Engineer: The target is regulatory protein RecX from Chthonomonas: MDEERLKTARAIALRALARSACSQAQIERRLAKHGCPDDIIAQVIEELKARGWLDDARFAQDWVADRADRKRYGRRRLVEELKARGLTQDLLETTLPPLDPEAELQRARAAVARRWPPGSLAHLEGEALLAEKRRCAAFLARRGFDNTIIKKVLEELTSK

The starting minibinder is: MTELEKLALKILLEALEALKNNEEFKLKEGPYSAKVTKKRVKAKFILDGKEYERKFDITGQSPLSIYDQIVIVLYVLKAEYEEDQ

The two are predicted to dock like this:
């Protein structure tokens, strides 16, 4: 009886992994949704980890490597997305590479380039300048860039 | 190394070489076939007029992660055929 439940749970987990890489929490949620008991879930998770098919550190590294450039997100936003997928702050701190400020700055430049090209605010002053700086800063903050990066981008937009 | 692991490694290594040349990679070996682009792997199992297919996105994944996912997909395709027998 436990062997049949394990077999079913393994098949569910493997079919999910065949579709895309998953975090441990994603597989646990899927198995729980299908009514798998907690001890069966734990056993399947340990089997997948032993095979190397479930690895949250590698999942986080791949997530950041892909989405930083494709979505043009700052590090803070990427960490929020990984936490939503069940990864812990401690794992992320030990697993992710150190922040690279130049790469972050280039991503922030790319994120705003269409709406705020370099020098695009150079003709503004007073209230109009402050309003556009606030809009750009808010946009970058929502994408997860820190204040140091935001400040540098705003300086570049106002330079002549 | 199992036969599916050998096939998955062959698919990965040859696809990486084709992608360096901006080419799609295609392979057929026994009942298995695979197509690899910069964004996606599609794998099929075709035997006795029955066809099973799975595909997955590889954008931003490391070669090791892609290899593991190819192995899993080939295993699932084989298992689906066997379940229908």
């Amino acid at each position: 009886m436990d062997e049949e439940r394990l077999k079913t749970a393994r098949a569910i987990a493997l079919r999910a992994l065949a579709r895309s890489a998953c975090s441990q929490a994603q597989i646990e949620r899927r198995l729980a949704k299908h009514g798998c008991p907690d001890d069966i879930i734990a056993q399947v998770i340990e089997e997948l980890k032993a095979r190397g098919w479930l690895d949250d550190a590698r999942f986080a590294q791949d997530w950041v490597a892909d989405r930083a450039d494709r979505k043009r997100y700052g590090r803070r936003r990427l960490v929020e997305e990984l936490k939503a997928r069940g990864l812990t702050q401690d794992l992320l701190e030990t697993t992710l590479p150190p922040l690279d400020p130049e790469a972050e700055l280039q991503r922030a430049r790319a994120a705003v380039a269409r709406r705020w090209p370099p020098g695009s605010l150079a003709h503004l002053e007073g209230e109009a300048l402050l309003a556009e700086k606030r809009r750009c800063a808010a946009f970058l903050a929502r994408r997860g860039f820190d204040n140091t990066i935001i400040k540098k981008v705003l300086e570049e937009l106002t330079s002549k | 190394m199992t036969e599916l692991e050998k096939l998955a490694l062959k698919i990965l290594l040859e696809a990486l070489e084709a992608l360096k040349n901006n080419e799609e990679f295609k392979l057929k070996e026994g009942p298995y076939s695979a197509k690899v682009t910069k964004k996606r792997v599609k794998a099929k199992f075709i035997l006795d007029g029955k066809e099973y297919e799975r595909k997955f996105d590889i954008t931003g994944q490391s070669p090791l992660s892609i290899y593991d996912q190819i192995v899993i997909v080939l295993y699932v395709l084989k298992a689906e055929y066997e379940e229908d027998q």

Analyst: All structures and all gains, losses and neutral effects discussed here are computational estimates, not measurements.

Engineer: What happens with K to R at position 55 and T to R at position 59 of the binder?

Analyst: Predicted binding is improved, and this becomes the best design so far. Position 55, on strand 4, has no stable contact either way. In the loop, T59 grazed the target's D66 and R70, while R59 lies near R70, a like charge. The binder's V76 gains contact with the target's A18, but the contacts don't clearly explain the improvement.

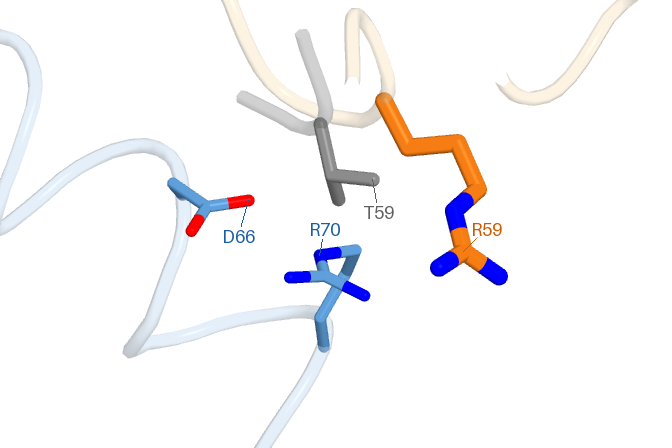
T to R at position 59 near the target's D66 and R70, with the old side chain gray, the new one orange and target residues blue. Each close-up shows one of several predicted models, with close polar atoms joined by dashes; a bond that most other predictions lack is treated as absent in the text.

Engineer: How about F to E at position 56 with I to S at position 72?

Analyst: Predicted affinity decreases sharply, and no reliable complex emerges. F56 only brushed the target's A18 and R19, but I72, on helix 2, rested against its L17, A18 and W53. A small polar serine probably cannot cover that hydrophobic patch, though either edit could contribute.

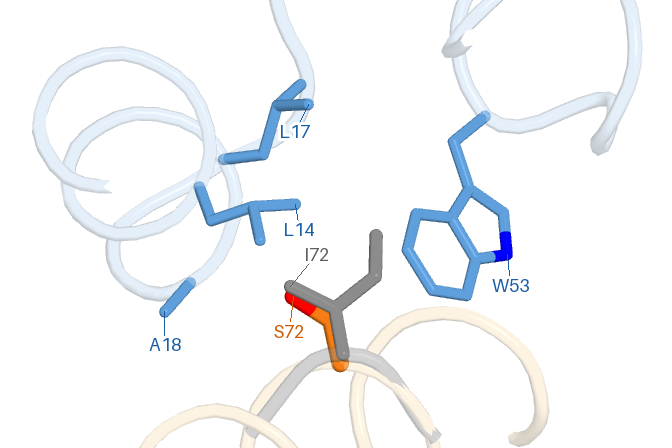
I to S at position 72, overlaid on the earlier pose beside the target's L17, A18 and W53.

Engineer: And V to I at position 71 with E to Q at position 80?

Analyst: The design ranks far worse, with its placement uncertain. V71 lay against the target's W53, and E80 formed a salt bridge with its R15. Isoleucine may crowd the tryptophan, and glutamine removes the charge, but their effects can't be separated.

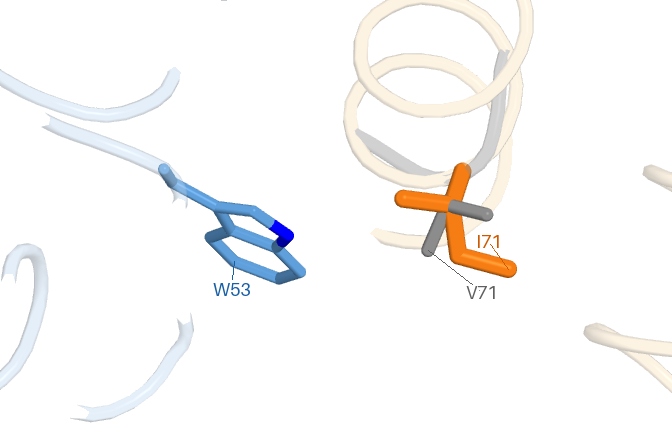
V to I at position 71, overlaid on the earlier pose beside the target's W53.

Engineer: What about R to V at position 59 and L to K at position 64?

Analyst: Predicted binding is reduced. V59 leaves the like-charge pairing and only skims the target's D66 and R70. L64 leaned on the target's R58, where lysine now puts a positive charge, so repulsion is a plausible cause.

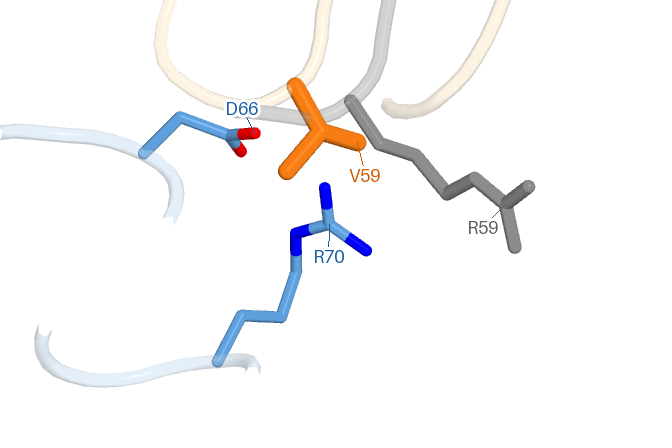
R to V at position 59 near the target's D66 and R70.

Engineer: Suppose we take I to E at position 72 and Y to F at position 75?

Analyst: That is computed to be highly unfavorable, leaving no dependable binding mode. Y75 hardly reached the target's R51, so its hydroxyl seems a small loss. The likelier problem is a carboxylate where I72 met the target's nonpolar L17, A18 and W53.

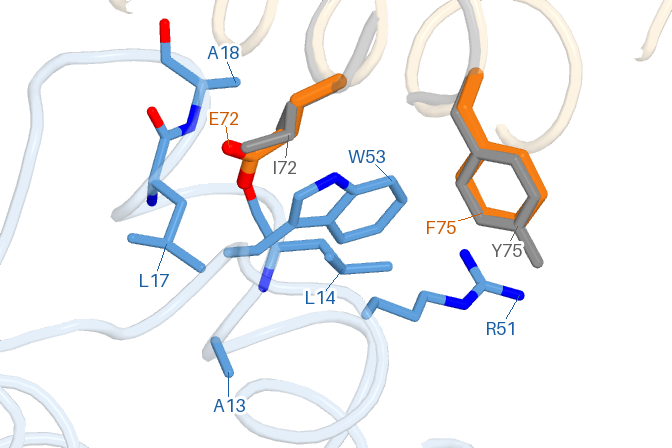
I to E at position 72 and Y to F at position 75, overlaid on the earlier pose near the target's L17, A18, R51 and W53.

Engineer: What does V to T at position 76 do alone?

Analyst: The design is predicted to bind far worse and has no trustworthy pose. V76 sat against L14, R15 and A18 on a target helix. Threonine has nearly the same shape but swaps a methyl for a hydroxyl, which suggests this spot needs a nonpolar group.

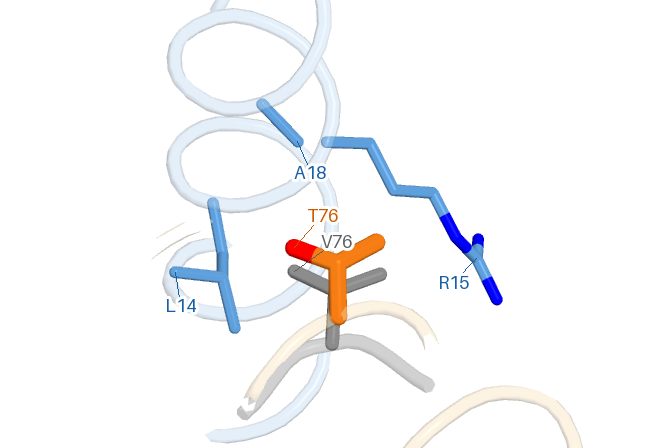
V to T at position 76 beside the target's L14, R15 and A18.

Engineer: And Y to I at position 75?

Analyst: Predicted affinity increases, making this the best design so far. The tyrosine made only glancing contact with the target's R51, whereas isoleucine settles against its W53. The branched aliphatic chain apparently extends the binder's hydrophobic cover of that ring.

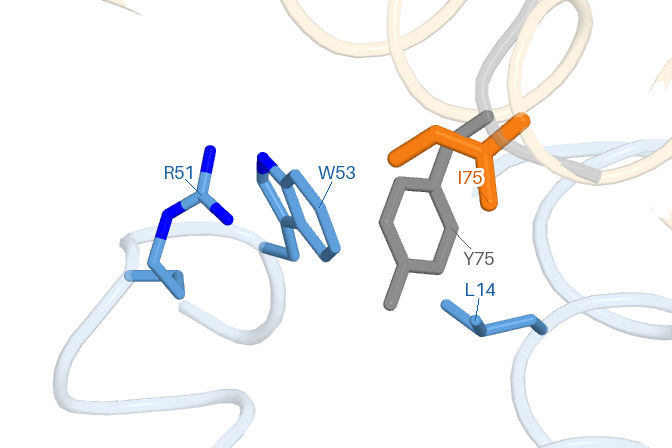
Y to I at position 75 near the target's L14, R51 and W53.

Engineer: How do R to E at position 59 and E to K at position 80 fare?

Analyst: They rank far worse, and the binder can't be placed with confidence. R59 lay along the target's R70 despite their matching charges, and E80 just reached its R15. Lysine could be repelled by R15, but both charges flip together, so the cause is unresolved.

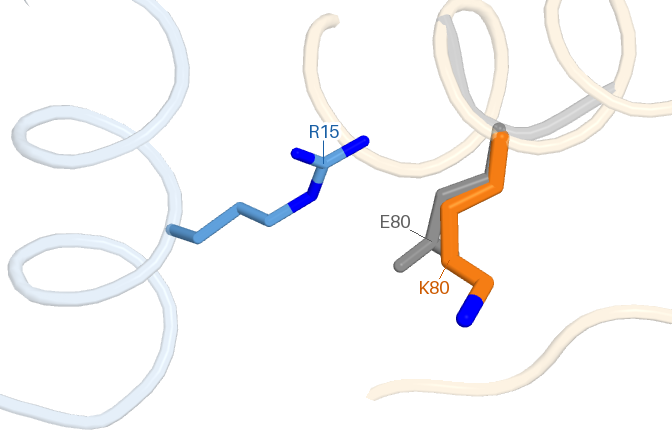
E to K at position 80, overlaid on the earlier pose beside the target's R15.

Engineer: What about R to T at position 59 with Q to E at position 69?

Analyst: Predicted binding is greatly reduced. Q69 hydrogen-bonded to the target's backbone at L17 and A18 and touched its S20. Glutamate lacks the amide's hydrogen-bond donor, which may release that anchor. The binder adopts a different pose, with E69 hydrogen-bonding to the target's N147 and forming a salt bridge with its K151, while T59 has no lasting contact.

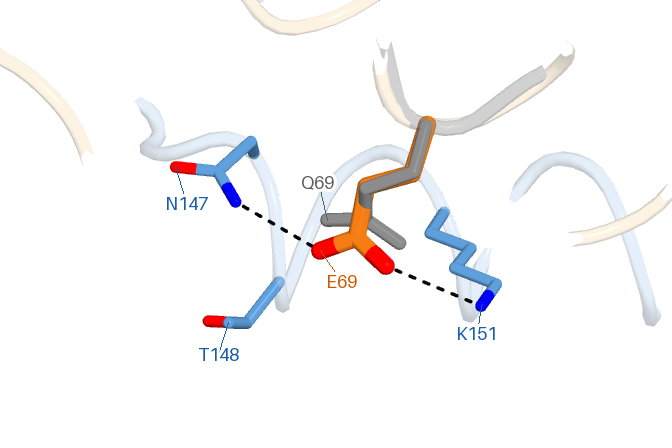
Q to E at position 69 near the target's N147, T148 and K151, with the old binder overlaid on the new pose.

Engineer: And V to Y at position 76?

Analyst: The edit is computed to be unfavorable. Tyrosine still meets the target's L14, R15 and A18, but the binder's Q69 loses its hold on A18 and S20, and its E83 loses a salt bridge to R15. The larger ring probably nudges the helix out of place.

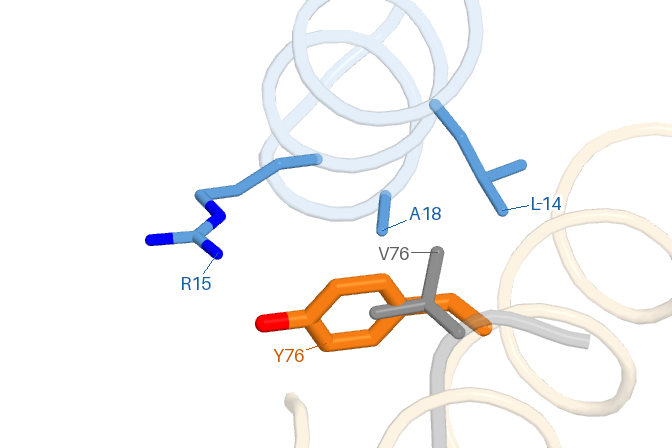
V to Y at position 76 beside the target's L14, R15 and A18.

Engineer: What follows from Q to M at position 61 and D to Y at position 68?

Analyst: The design is predicted to bind better and becomes the best design so far. M61 rests on the target's D62, which glutamine scarcely touched. D68 contacted the target's W53 and formed a salt bridge with its R58; Y68 gives up the bridge but spreads over G52, W53 and R58. The binder's R54 also reaches the target's A18, and its S62 backbone hydrogen-bonds to D62. Broader packing may outweigh the losses, which include the bridge from binder E5 to target R51, though neither edit can take sole credit.

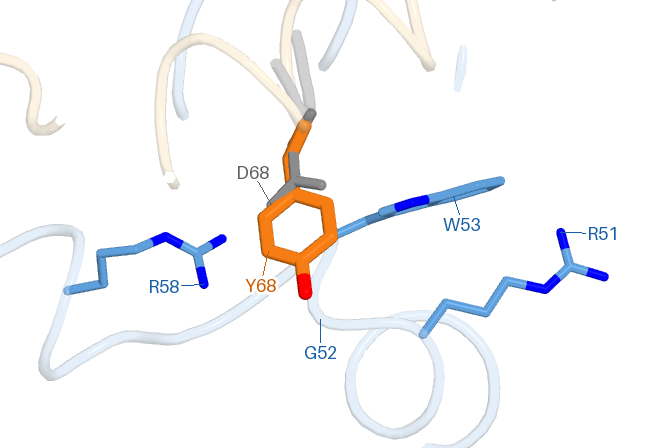
D to Y at position 68 near the target's G52, W53 and R58.

Engineer: How about V to E at position 76?

Analyst: Predicted affinity decreases steeply, with no credible docked structure. Although the target's R15 is nearby, glutamate would bring a charge against its L14 and A18, where valine supplied a hydrophobic surface. That fits the threonine result.

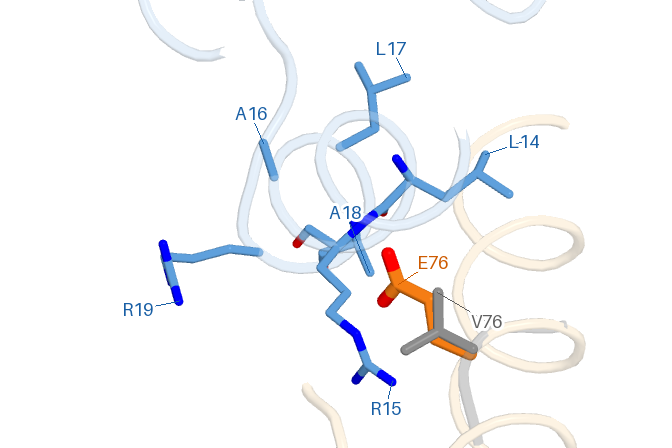
V to E at position 76, overlaid on the earlier pose beside the target's L14, R15 and A18.

Engineer: And R to K at position 55 with E to D at position 80?

Analyst: Predicted binding is essentially unchanged, so the edits aren't kept. Either residue at 55 merely grazes the target's R19. D80 forms a salt bridge with the target's R15, which E80 no longer held, while the binder's R54 leaves A18. An exposed ion pair may be worth little here.

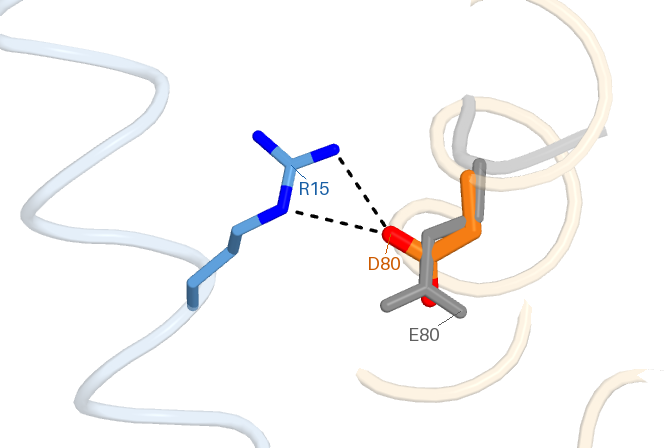
E to D at position 80 beside the target's R15.

Engineer: What does I to F at position 72 do?

Analyst: It ranks worse. Phenylalanine keeps the target's L17, A18 and W53 and adds L14, but the binder's R54 loses A18, and its M61 and S62 lose D62. The ring suits the patch chemically, yet its bulk seems to unseat other parts of the binder.

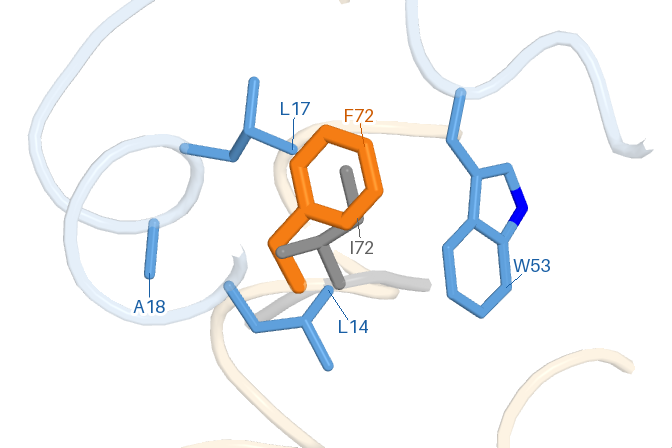
I to F at position 72 among the target's L14, L17, A18 and W53.

Engineer: What about G to A at position 60 and Q to I at position 69?

Analyst: The pair is computed to be roughly neutral and isn't carried forward. A60 fits against the target's A65 and D66, which glycine barely reached. I69 forfeits the hydrogen bonds to the target's backbone, while the binder's F56 gains contact with A18, R19 and S20. The new packing may offset that loss, so Q69 is not indispensable.

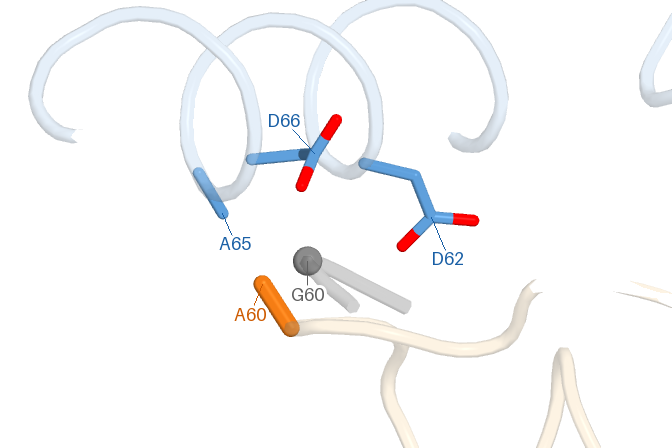
G to A at position 60 near the target's D62, A65 and D66.

Engineer: And V to I at position 73 with E to I at position 80?

Analyst: That ranks about the same, and the best design so far stands. I73 touches the target's A18 as valine did, and I80 adds contact with its R15. The binder's F56 gains the target's R19, S20 and A21, but its R54 and Q69 lose A18, apparently an even trade.

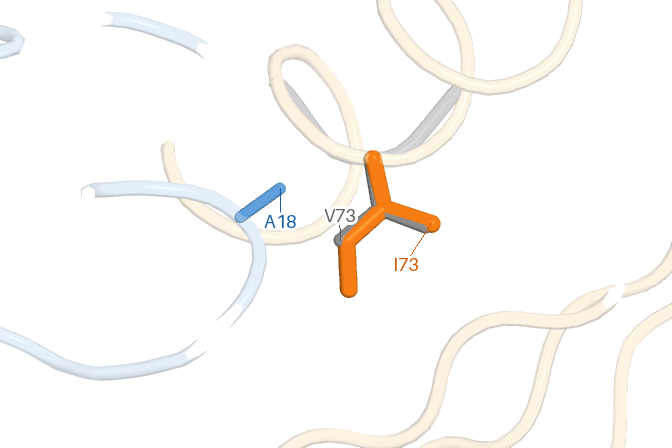
V to I at position 73 beside the target's A18.

Engineer: How do R to E at position 59 and I to P at position 72 fare?

Analyst: Predicted binding is strongly reduced. E59 only brushes the target's D66 and R70, losing arginine's packing on R70. P72 keeps the target's L17 and A18 but loses W53, and proline probably distorts helix 2. Contacts shift elsewhere too, with the binder's M61 leaving D62 and its S65 leaving R58.

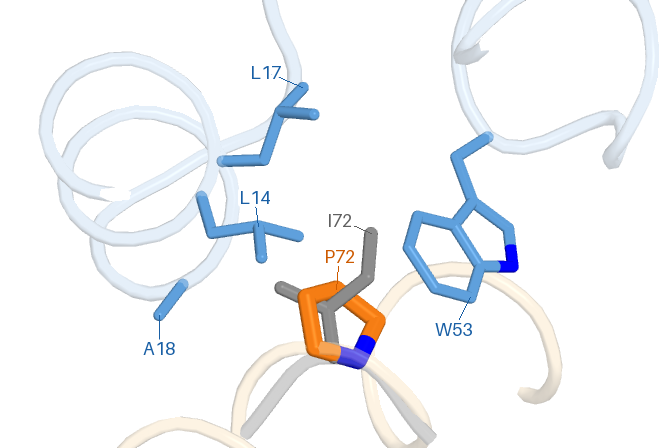
I to P at position 72 near the target's L17, A18 and W53.

Engineer: Which design is best overall?

Analyst: The one carrying R55, R59, M61, Y68 and I75, which is predicted to bind far better than the start, with a confidently modelled interface: MTELEKLALKILLEALEALKNNEEFKLKEGPYSAKVTKKRVKAKFILDGKEYERRFDIRGMSPLSIYYQIVIVLIVLKAEYEEDQ

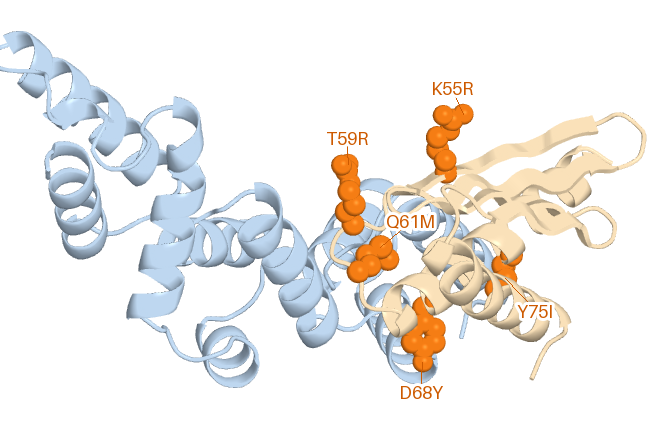
The final complex, with the target pale blue, the binder pale orange and side chains that differ from the start as orange spheres.

Engineer: What does this target want from a binder?

Analyst: The predictions favor a helix that lays nonpolar side chains over the target's L14, L17, A18 and W53. Isoleucine at binder position 72 and valine at 76 are central, supported by valines at 71 and 73, and isoleucine suits 75 better than tyrosine.

Around that core, they favor Y68 across the target's G52, W53 and R58 together with M61 on its D62. The binder's Q69 hydrogen-bonds to the target's backbone, its S65 to R58 and D62, and its E83 pairs with R15. R59 is retained, though its own contribution is unclear, and position 80 appears to tolerate aspartate or isoleucine.

They argue against polar or charged residues at 76 and aromatic bulk at 72 or 76. Less certainly, since these came in pairs, they also disfavor serine, glutamate or proline at 72, glutamate at 69, and lysine facing the target's R58 or R15.